The starting design is a 94-residue minibinder with three helices, modelled against a ParD family antitoxin of a type II toxin-antitoxin system from a Planctomycetaceae bacterium.

Target sequence: MTITVPPEFAQFVAERIASGRFRSEEDALTEALDLLRRREQKLEALRAEIQIGLDAIEAGRIHPFDAEDIIRRGRERLSGQSSADA

Starting binder: SMKKAALKALEKGLLEGIDKIADFLKEALGPKMAKKVEEMRAFLKSEARKFAGRIDEEIDEMSDEEFGQALLATSVHFRAKSLEQVNALIDEAQ

Predicted structure:
């Protein structure tokens, strides 16, 4: 299978080859595929990070962000007291 | 949309809470630690904005259930990140 620049992008790519931005049509298509791959990897990483939080919740670590609680724990730590939770 | 408003509310709450935590630490740990507290503030706020932005990019592809789980997971994640940073700075100051 041979992949070529679709007609709707032909002028855009041709102009960038003429200016030296791309070395060739193959170079432009390779860069486009690399960008797509990096975007897909970023989306996969986000879903994996969300799953880590969900796994923590399933394990019973259901502690949403609460600035006042975090400050209270910090104050206790400074005084030599500590909470059972991390 | 309702989802975007909820996400923006979470982000705002994280940013405001991080500021409160940083203000507490600056007062509690004194001027020797002030630069490191400001670095923590900047780090956590940058991370909160980035994470909210990543969810916003996917928001229209999420079901209502998946979105609700993402908000809760984000909140839980940032509680853990924030507590880790707070504890590290307190330990360093002592």
């Amino acid at each position: 299978m041979t992949i070529t620049v679709p007609p709707e992008f032909a002028q855009f790519v041709a102009e960038r080859i003429a200016s030296g931005r791309f070395r060739s049509e193959e170079d432009a298509l390779t860069e486009a595929l690399d960008l797509l791959r990096r975007r897909e990897q970023k989306l996969e990483a986000l879903r994996a990070e969300i799953q880590i939080g969900l796994d923590a919740i399933e394990a019973g670590r259901i502690h949403p962000f609460d600035a006042e609680d975090i400050i209270r724990r910090g104050r206790e730590r400074l005084s030599g007291q500590s909470s059972a939770d991390a | 949309s309702m989802k975007k408003a909820a996400l923006k509310a979470l982000e705002k709450g994280l940013l405001e809470g991080i500021d409160k935590i940083a203000d507490f630490l600056k007062e509690a740990l004194g001027p020797k630690m002030a630069k490191k507290v400001e670095e923590m503030r900047a780090f956590l706020k940058s991370e909160a904005r980035k994470f909210a932005g990543r969810i916003d990019e996917e928001i229209d592809e999420m079901s209502d259930e998946e979105f609700g789980q993402a908000l809760l997971a984000t909140s839980v994640h940032f509680r853990a990140k924030s507590l880790e940073q707070v504890n590290a700075l307190i330990d360093e100051a002592q």

The binder's second helix lies along the target helix bearing Leu43, Leu46 and Ile50. Its third runs from the target's Arg47 past Ile57 and the Ile62–Asp66 loop to Arg77, while its first covers the target's Phe65, Ile71 and Leu78. All structures and binding effects described here are computed, not measured. Each mutant is compared with the parent, the best design up to that point.

We begin with L83N, replacing a third-helix leucine that rests against the target's Ile70. The substitution is predicted to be harmless but no improvement, so the parent stays. Asparagine only grazes Ile70, which suggests that this hydrophobic contact contributes little.

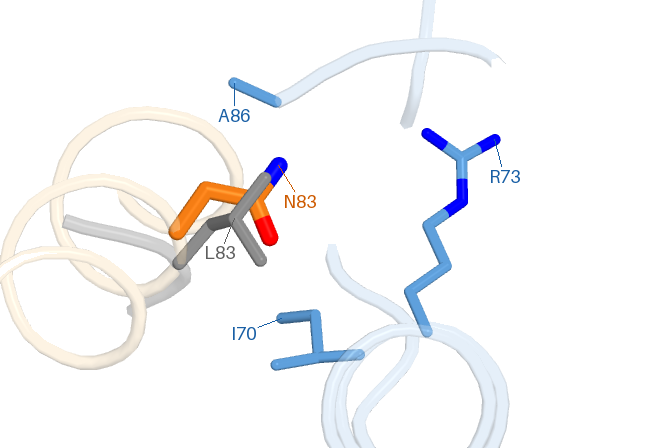
L83N beside target Ile70, Arg73 and Ala86, with the old side chain gray, the new one orange and target residues blue. The close-ups each come from a single predicted structure, whose polar contacts are dashed; the description keeps to bonds found in a majority of the models.

R79E reverses a charge on the same helix, where the arginine lies against the target's His63, Pro64 and Phe65, close to the like charge of target Arg73. The mutant is expected to enhance affinity and becomes the parent. Glutamate keeps those loop contacts, adds the target's Ile62 and Ile70, and hydrogen bonds to the backbone of Asp66. That bond and relief from Arg73 probably outweigh having the target's acidic Asp69 nearby.

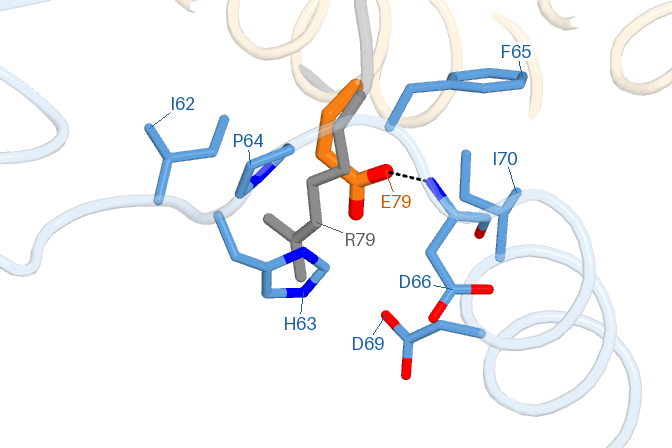
R79E with target residues Ile62 through Asp66, Asp69 and Ile70.

Early in the third helix, Glu66 forms a salt bridge with the target's Arg47. E66Q underperforms in silico and is dropped. Glutamine is similar in size but neutral, and it makes no stable contact with the target, so the charge appears to matter.

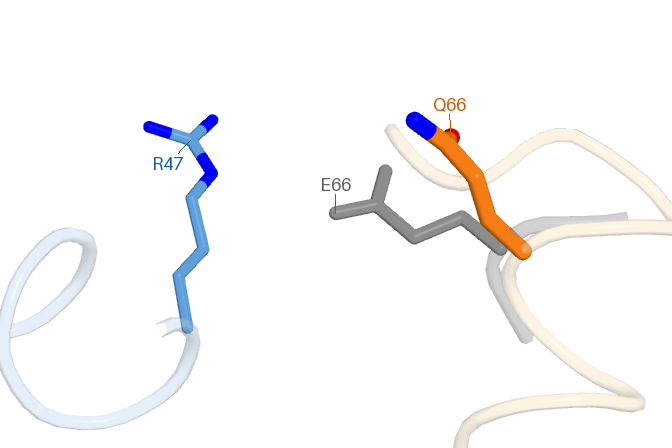
E66Q and target Arg47.

K3R exchanges a first-helix lysine that has no lasting contact with the target. Predicted binding is unchanged, and the lysine stays. Arginine does not engage the target either.

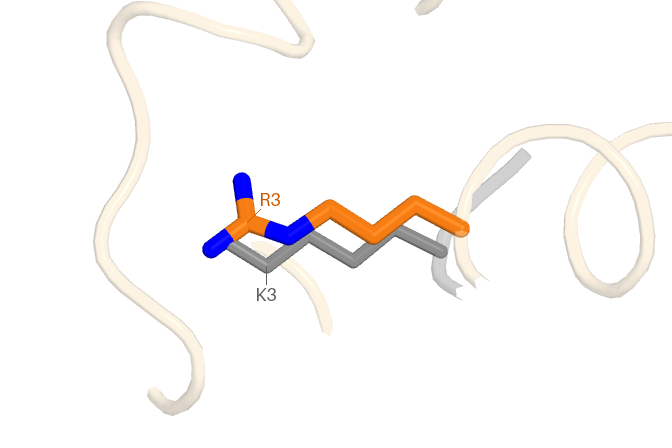
K3R, with no target residue near enough to draw.

Further along that helix, F24E replaces a ring that covers the target's Ile71, Gly74 and Arg75. The mutant performs like the parent in silico and is not kept. Glutamate still touches Ile71 and makes a salt bridge with Arg75, perhaps compensating for the lost ring.

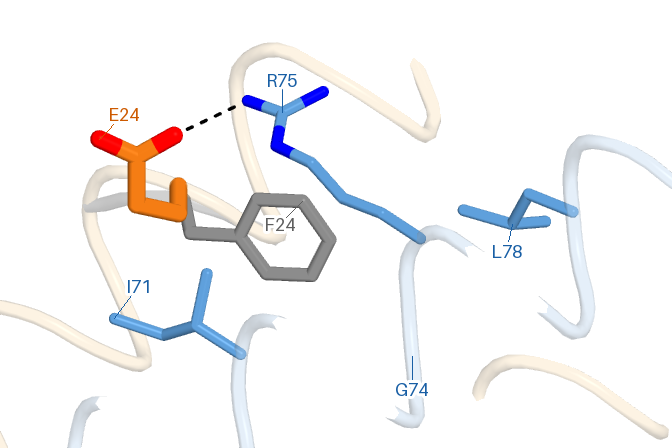
F24E with target Ile71, Gly74, Arg75 and Leu78.

L83H returns to the leucine beside the target's Ile70. It is predicted to be harmless, without displacing the parent. Histidine leans on the target's Arg73 instead, and the binder's Glu79 gains a salt bridge to that arginine. As with asparagine, giving up the leucine seems to cost little.

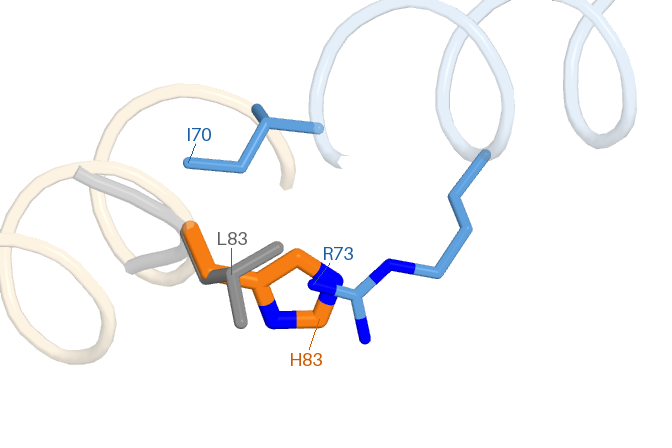
L83H between target Ile70 and Arg73.

E66D shortens the binder's partner for target Arg47 while keeping its charge. This is expected to reduce affinity, so glutamate remains. Aspartate hardly reaches Arg47, and a salt bridge from the binder's Glu57 to target Lys42 also disappears. Taken with glutamine, this suggests that the position needs both charge and length.

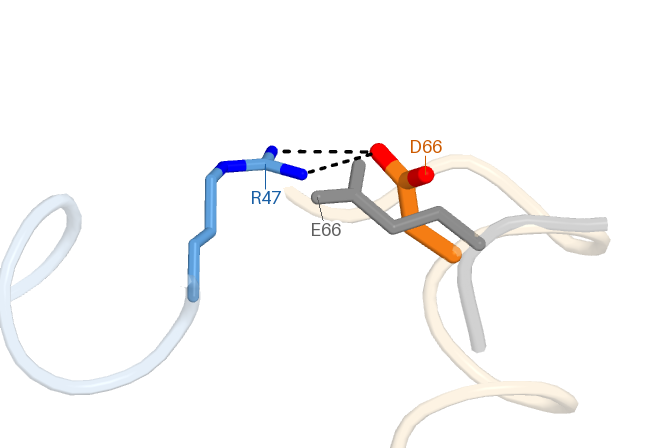
E66D and target Arg47.

F24I puts a branched aliphatic group in place of the ring over the target's Ile71, Gly74 and Arg75. No change in affinity is expected, and the parent stands. Isoleucine keeps only Ile71, which the binder's Lys20 now touches too. Since glutamate also serves here, an aromatic ring seems optional.

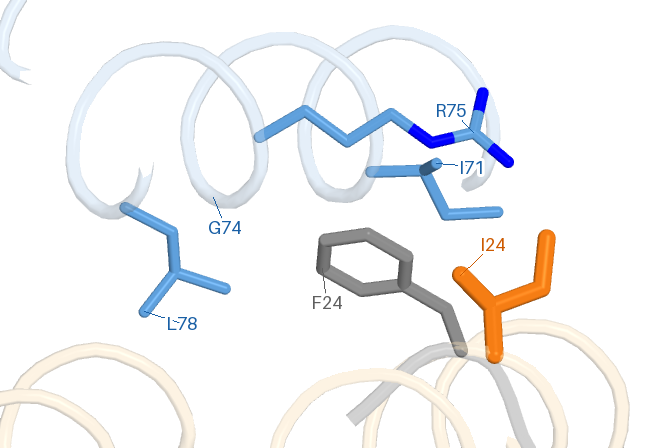
F24I with target Ile71, Gly74, Arg75 and Leu78.

The third helix's Val76 nestles among the target's Gly53, Ile57, Ile62 and Pro64. V76M is predicted to be harmful and is set aside. Methionine retains most of these neighbors but trades Gly53 for His63. The long, flexible side chain probably fits this hollow less snugly than valine.

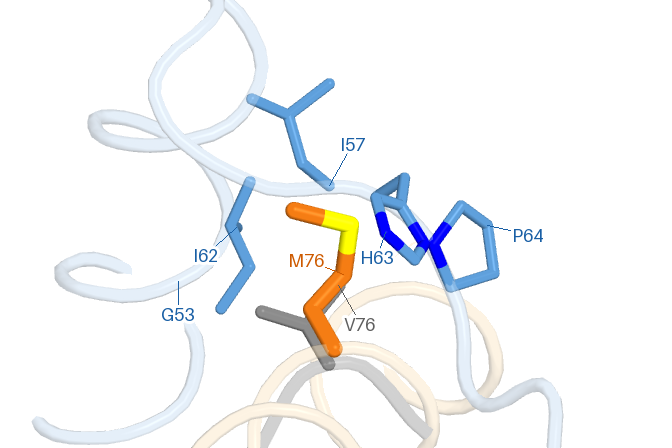
V76M among target Gly53, Ile57, Ile62, His63 and Pro64.

V76E replaces the same valine, in its nonpolar surroundings, with an acid. The mutant underperforms severely in silico and is discarded. No reliable binding arrangement emerges, so its contacts cannot be read. A likely reason is the cost of burying a carboxylate against the target's isoleucines and proline.

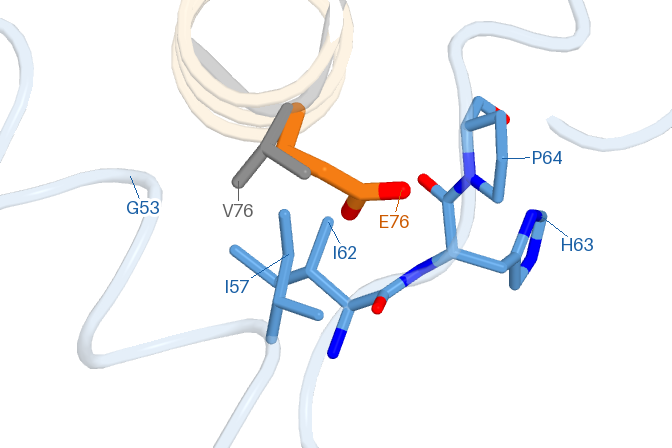
V76E with target Gly53, Ile57, Ile62, His63 and Pro64.

A28S adds a hydroxyl to a first-helix alanine that just brushes the target's Leu78. The predicted effect is neutral, and alanine is retained. Serine makes the same glancing contact, apparently too marginal for its polarity to matter.

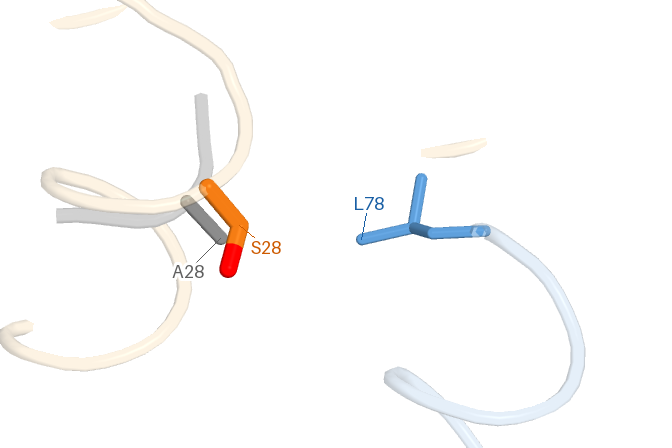
A28S near target Leu78.

Also in the first helix, Leu14 sits against the target's Phe65. L14Y is expected to reduce affinity and is not carried forward. Tyrosine still meets Phe65, and the binder's Phe78 moves into closer contact with it, while binder Ile55 loses target Leu46. Crowding around Phe65 is plausible, though the contacts alone do not settle the cause.

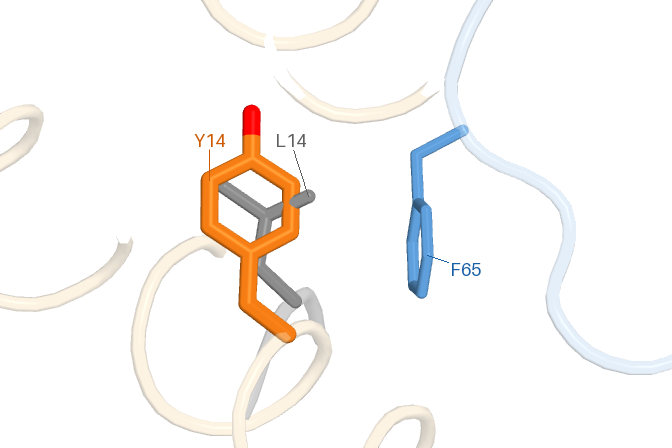
L14Y against target Phe65.

E79F replaces the glutamate that lies along the target's loop and bonds to the Asp66 backbone. It underperforms in silico, leaving the parent in place. Phenylalanine touches the target's His63 through Asp66, Asp69 and Ile70, but cannot make that hydrogen bond, and the binder's Ser75 and Val76 both lose target Pro64. Neither arginine nor phenylalanine matches glutamate, which points to the backbone bond as its advantage.

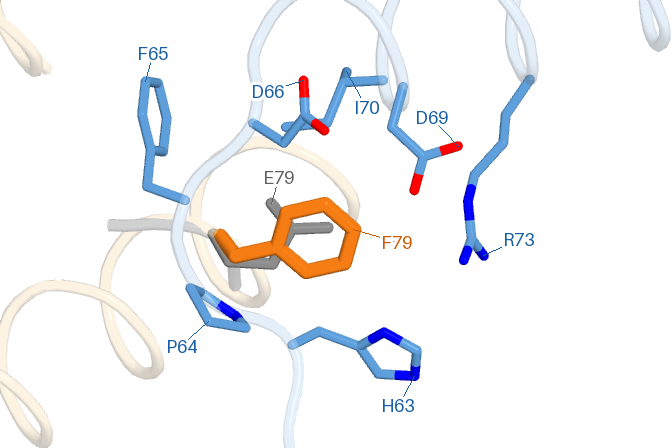
E79F with target His63 through Asp66, Asp69, Ile70 and Arg73.

Gly17, in the first helix, makes only faint contact with the target's Phe65 and Ala67. G17W is predicted to be very harmful and is rejected. Tryptophan presses on the target's Phe65, Asp66 and Ala67, and the binder's Phe78 and Ser82 also close in on Phe65. More contact need not mean a better fit: the indole probably demands room that the close approach of this helix does not leave.

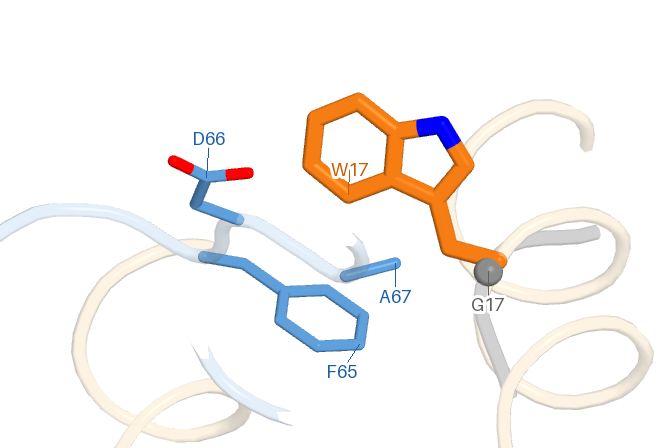
G17W against target Phe65, Asp66 and Ala67.

In the second helix, E58F replaces an acid lying against the target's Leu43 and Leu46. This substitution is predicted to be helpful, and it joins R79E in the new parent. The ring contacts the target's Arg39, Lys42 and Leu43, and the binder's Glu57 gains a backbone hydrogen bond to Arg39. Leucine and the aliphatic stems of arginine and lysine probably suit an aromatic face better than a carboxylate.

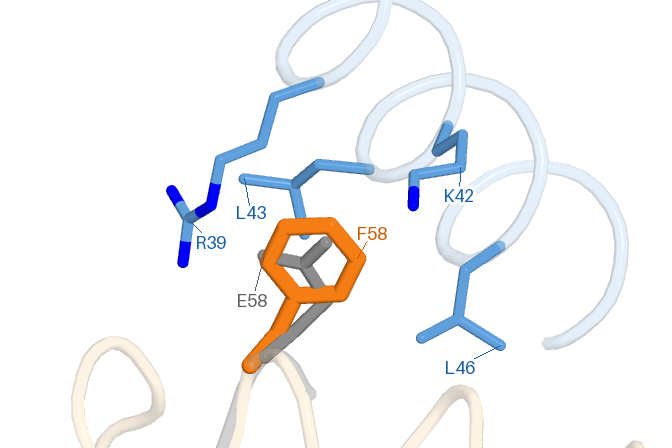
E58F with target Arg39, Lys42, Leu43 and Leu46.

One turn away, Arg54 touches the target's Leu46 and forms a salt bridge with its Glu49. R54K is expected to leave affinity as it is, so arginine stays. Lysine preserves the bridge but loses Leu46, as does the binder's Ile55. Either basic residue appears adequate.

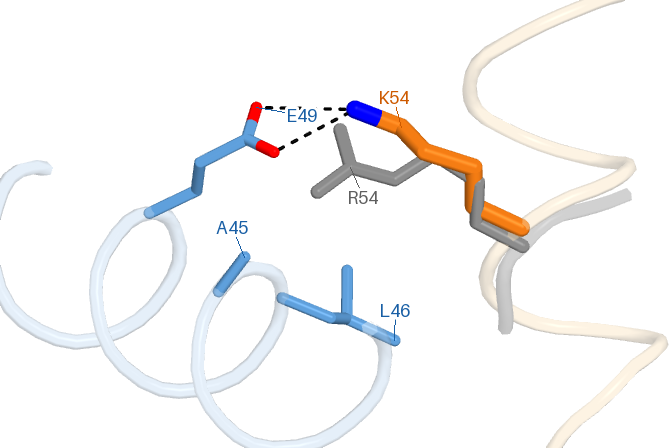
R54K with target Ala45, Leu46 and Glu49.

A93S alters an alanine at the end of the third helix that makes no persistent target contact. It is predicted to be harmless and is not adopted. Serine likewise stays clear, and the loss of a hydrogen bond from the binder's Gln94 to target Arg77 has no evident cost.

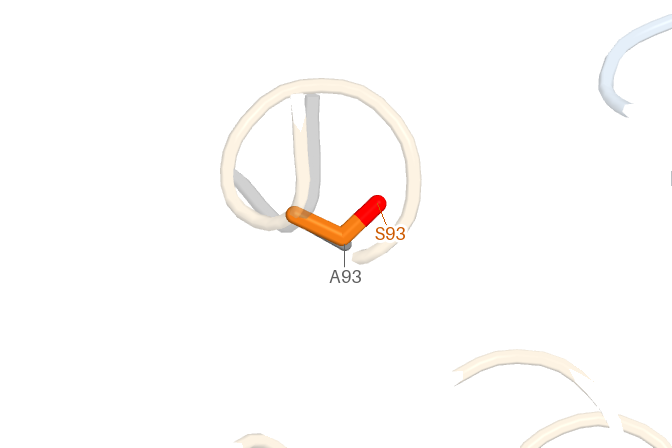
A93S, with no target residue close enough to show.

F78I replaces a third-helix phenylalanine that only skims the target's Phe65. The mutant outperforms the parent in silico and takes its place. Isoleucine, though smaller, makes firm contact with Phe65, probably because its compact, branched shape settles against the ring more easily.

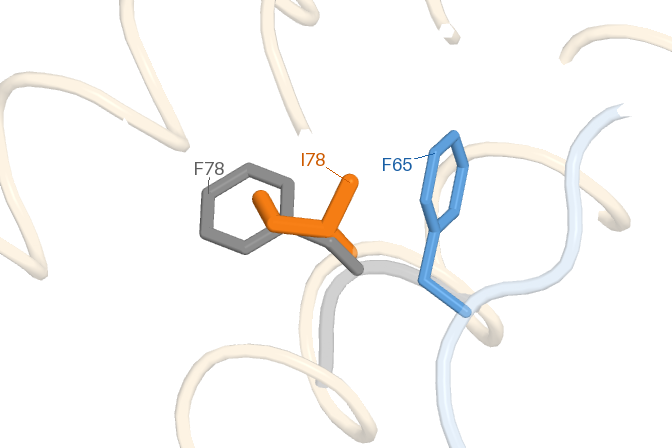
F78I beside target Phe65.

The best design overall is therefore E58F/F78I/R79E. It outperforms the starting design by a wide margin in silico, and its interface is predicted with confidence.

Final binder: SMKKAALKALEKGLLEGIDKIADFLKEALGPKMAKKVEEMRAFLKSEARKFAGRIDEFIDEMSDEEFGQALLATSVHIEAKSLEQVNALIDEAQ

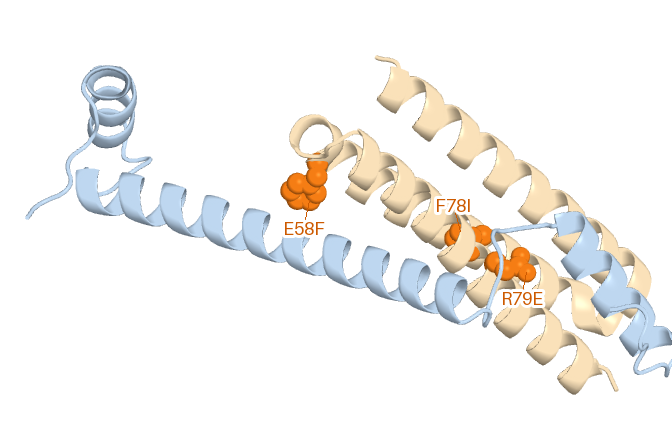
The final complex, with the target pale blue, the binder pale orange and the side chains changed by E58F/F78I/R79E as orange spheres.

What the predictions favor on this target is a close fit around its Ile62–Asp66 loop. The target's Phe65 is best met by aliphatic residues, the binder's Leu14 and Ile78 alongside Ile21, with glycine left at binder position 17. Large aromatics at 14, 17 or 78 fare less well. The hollow by the target's Ile57 and Ile62 favors a compact hydrophobe, valine, at binder position 76; methionine is worse and glutamate far worse. Binder position 79 favors glutamate, which can hydrogen bond to the loop's backbone. Neighboring Ser75 also bonds to that backbone, though it was never varied.

Along the preceding target helix, the predictions favor an aromatic ring at binder position 58, against the target's Arg39, Lys42 and Leu43, and an acid at binder position 66 long enough to reach target Arg47. Binder positions 3, 24, 28, 54, 83 and 93 tolerate the substitutions tried without gaining from them. The things to avoid are bulk around the target's Phe65, charge in the nonpolar hollow, and a shortened or neutral partner for its Arg47.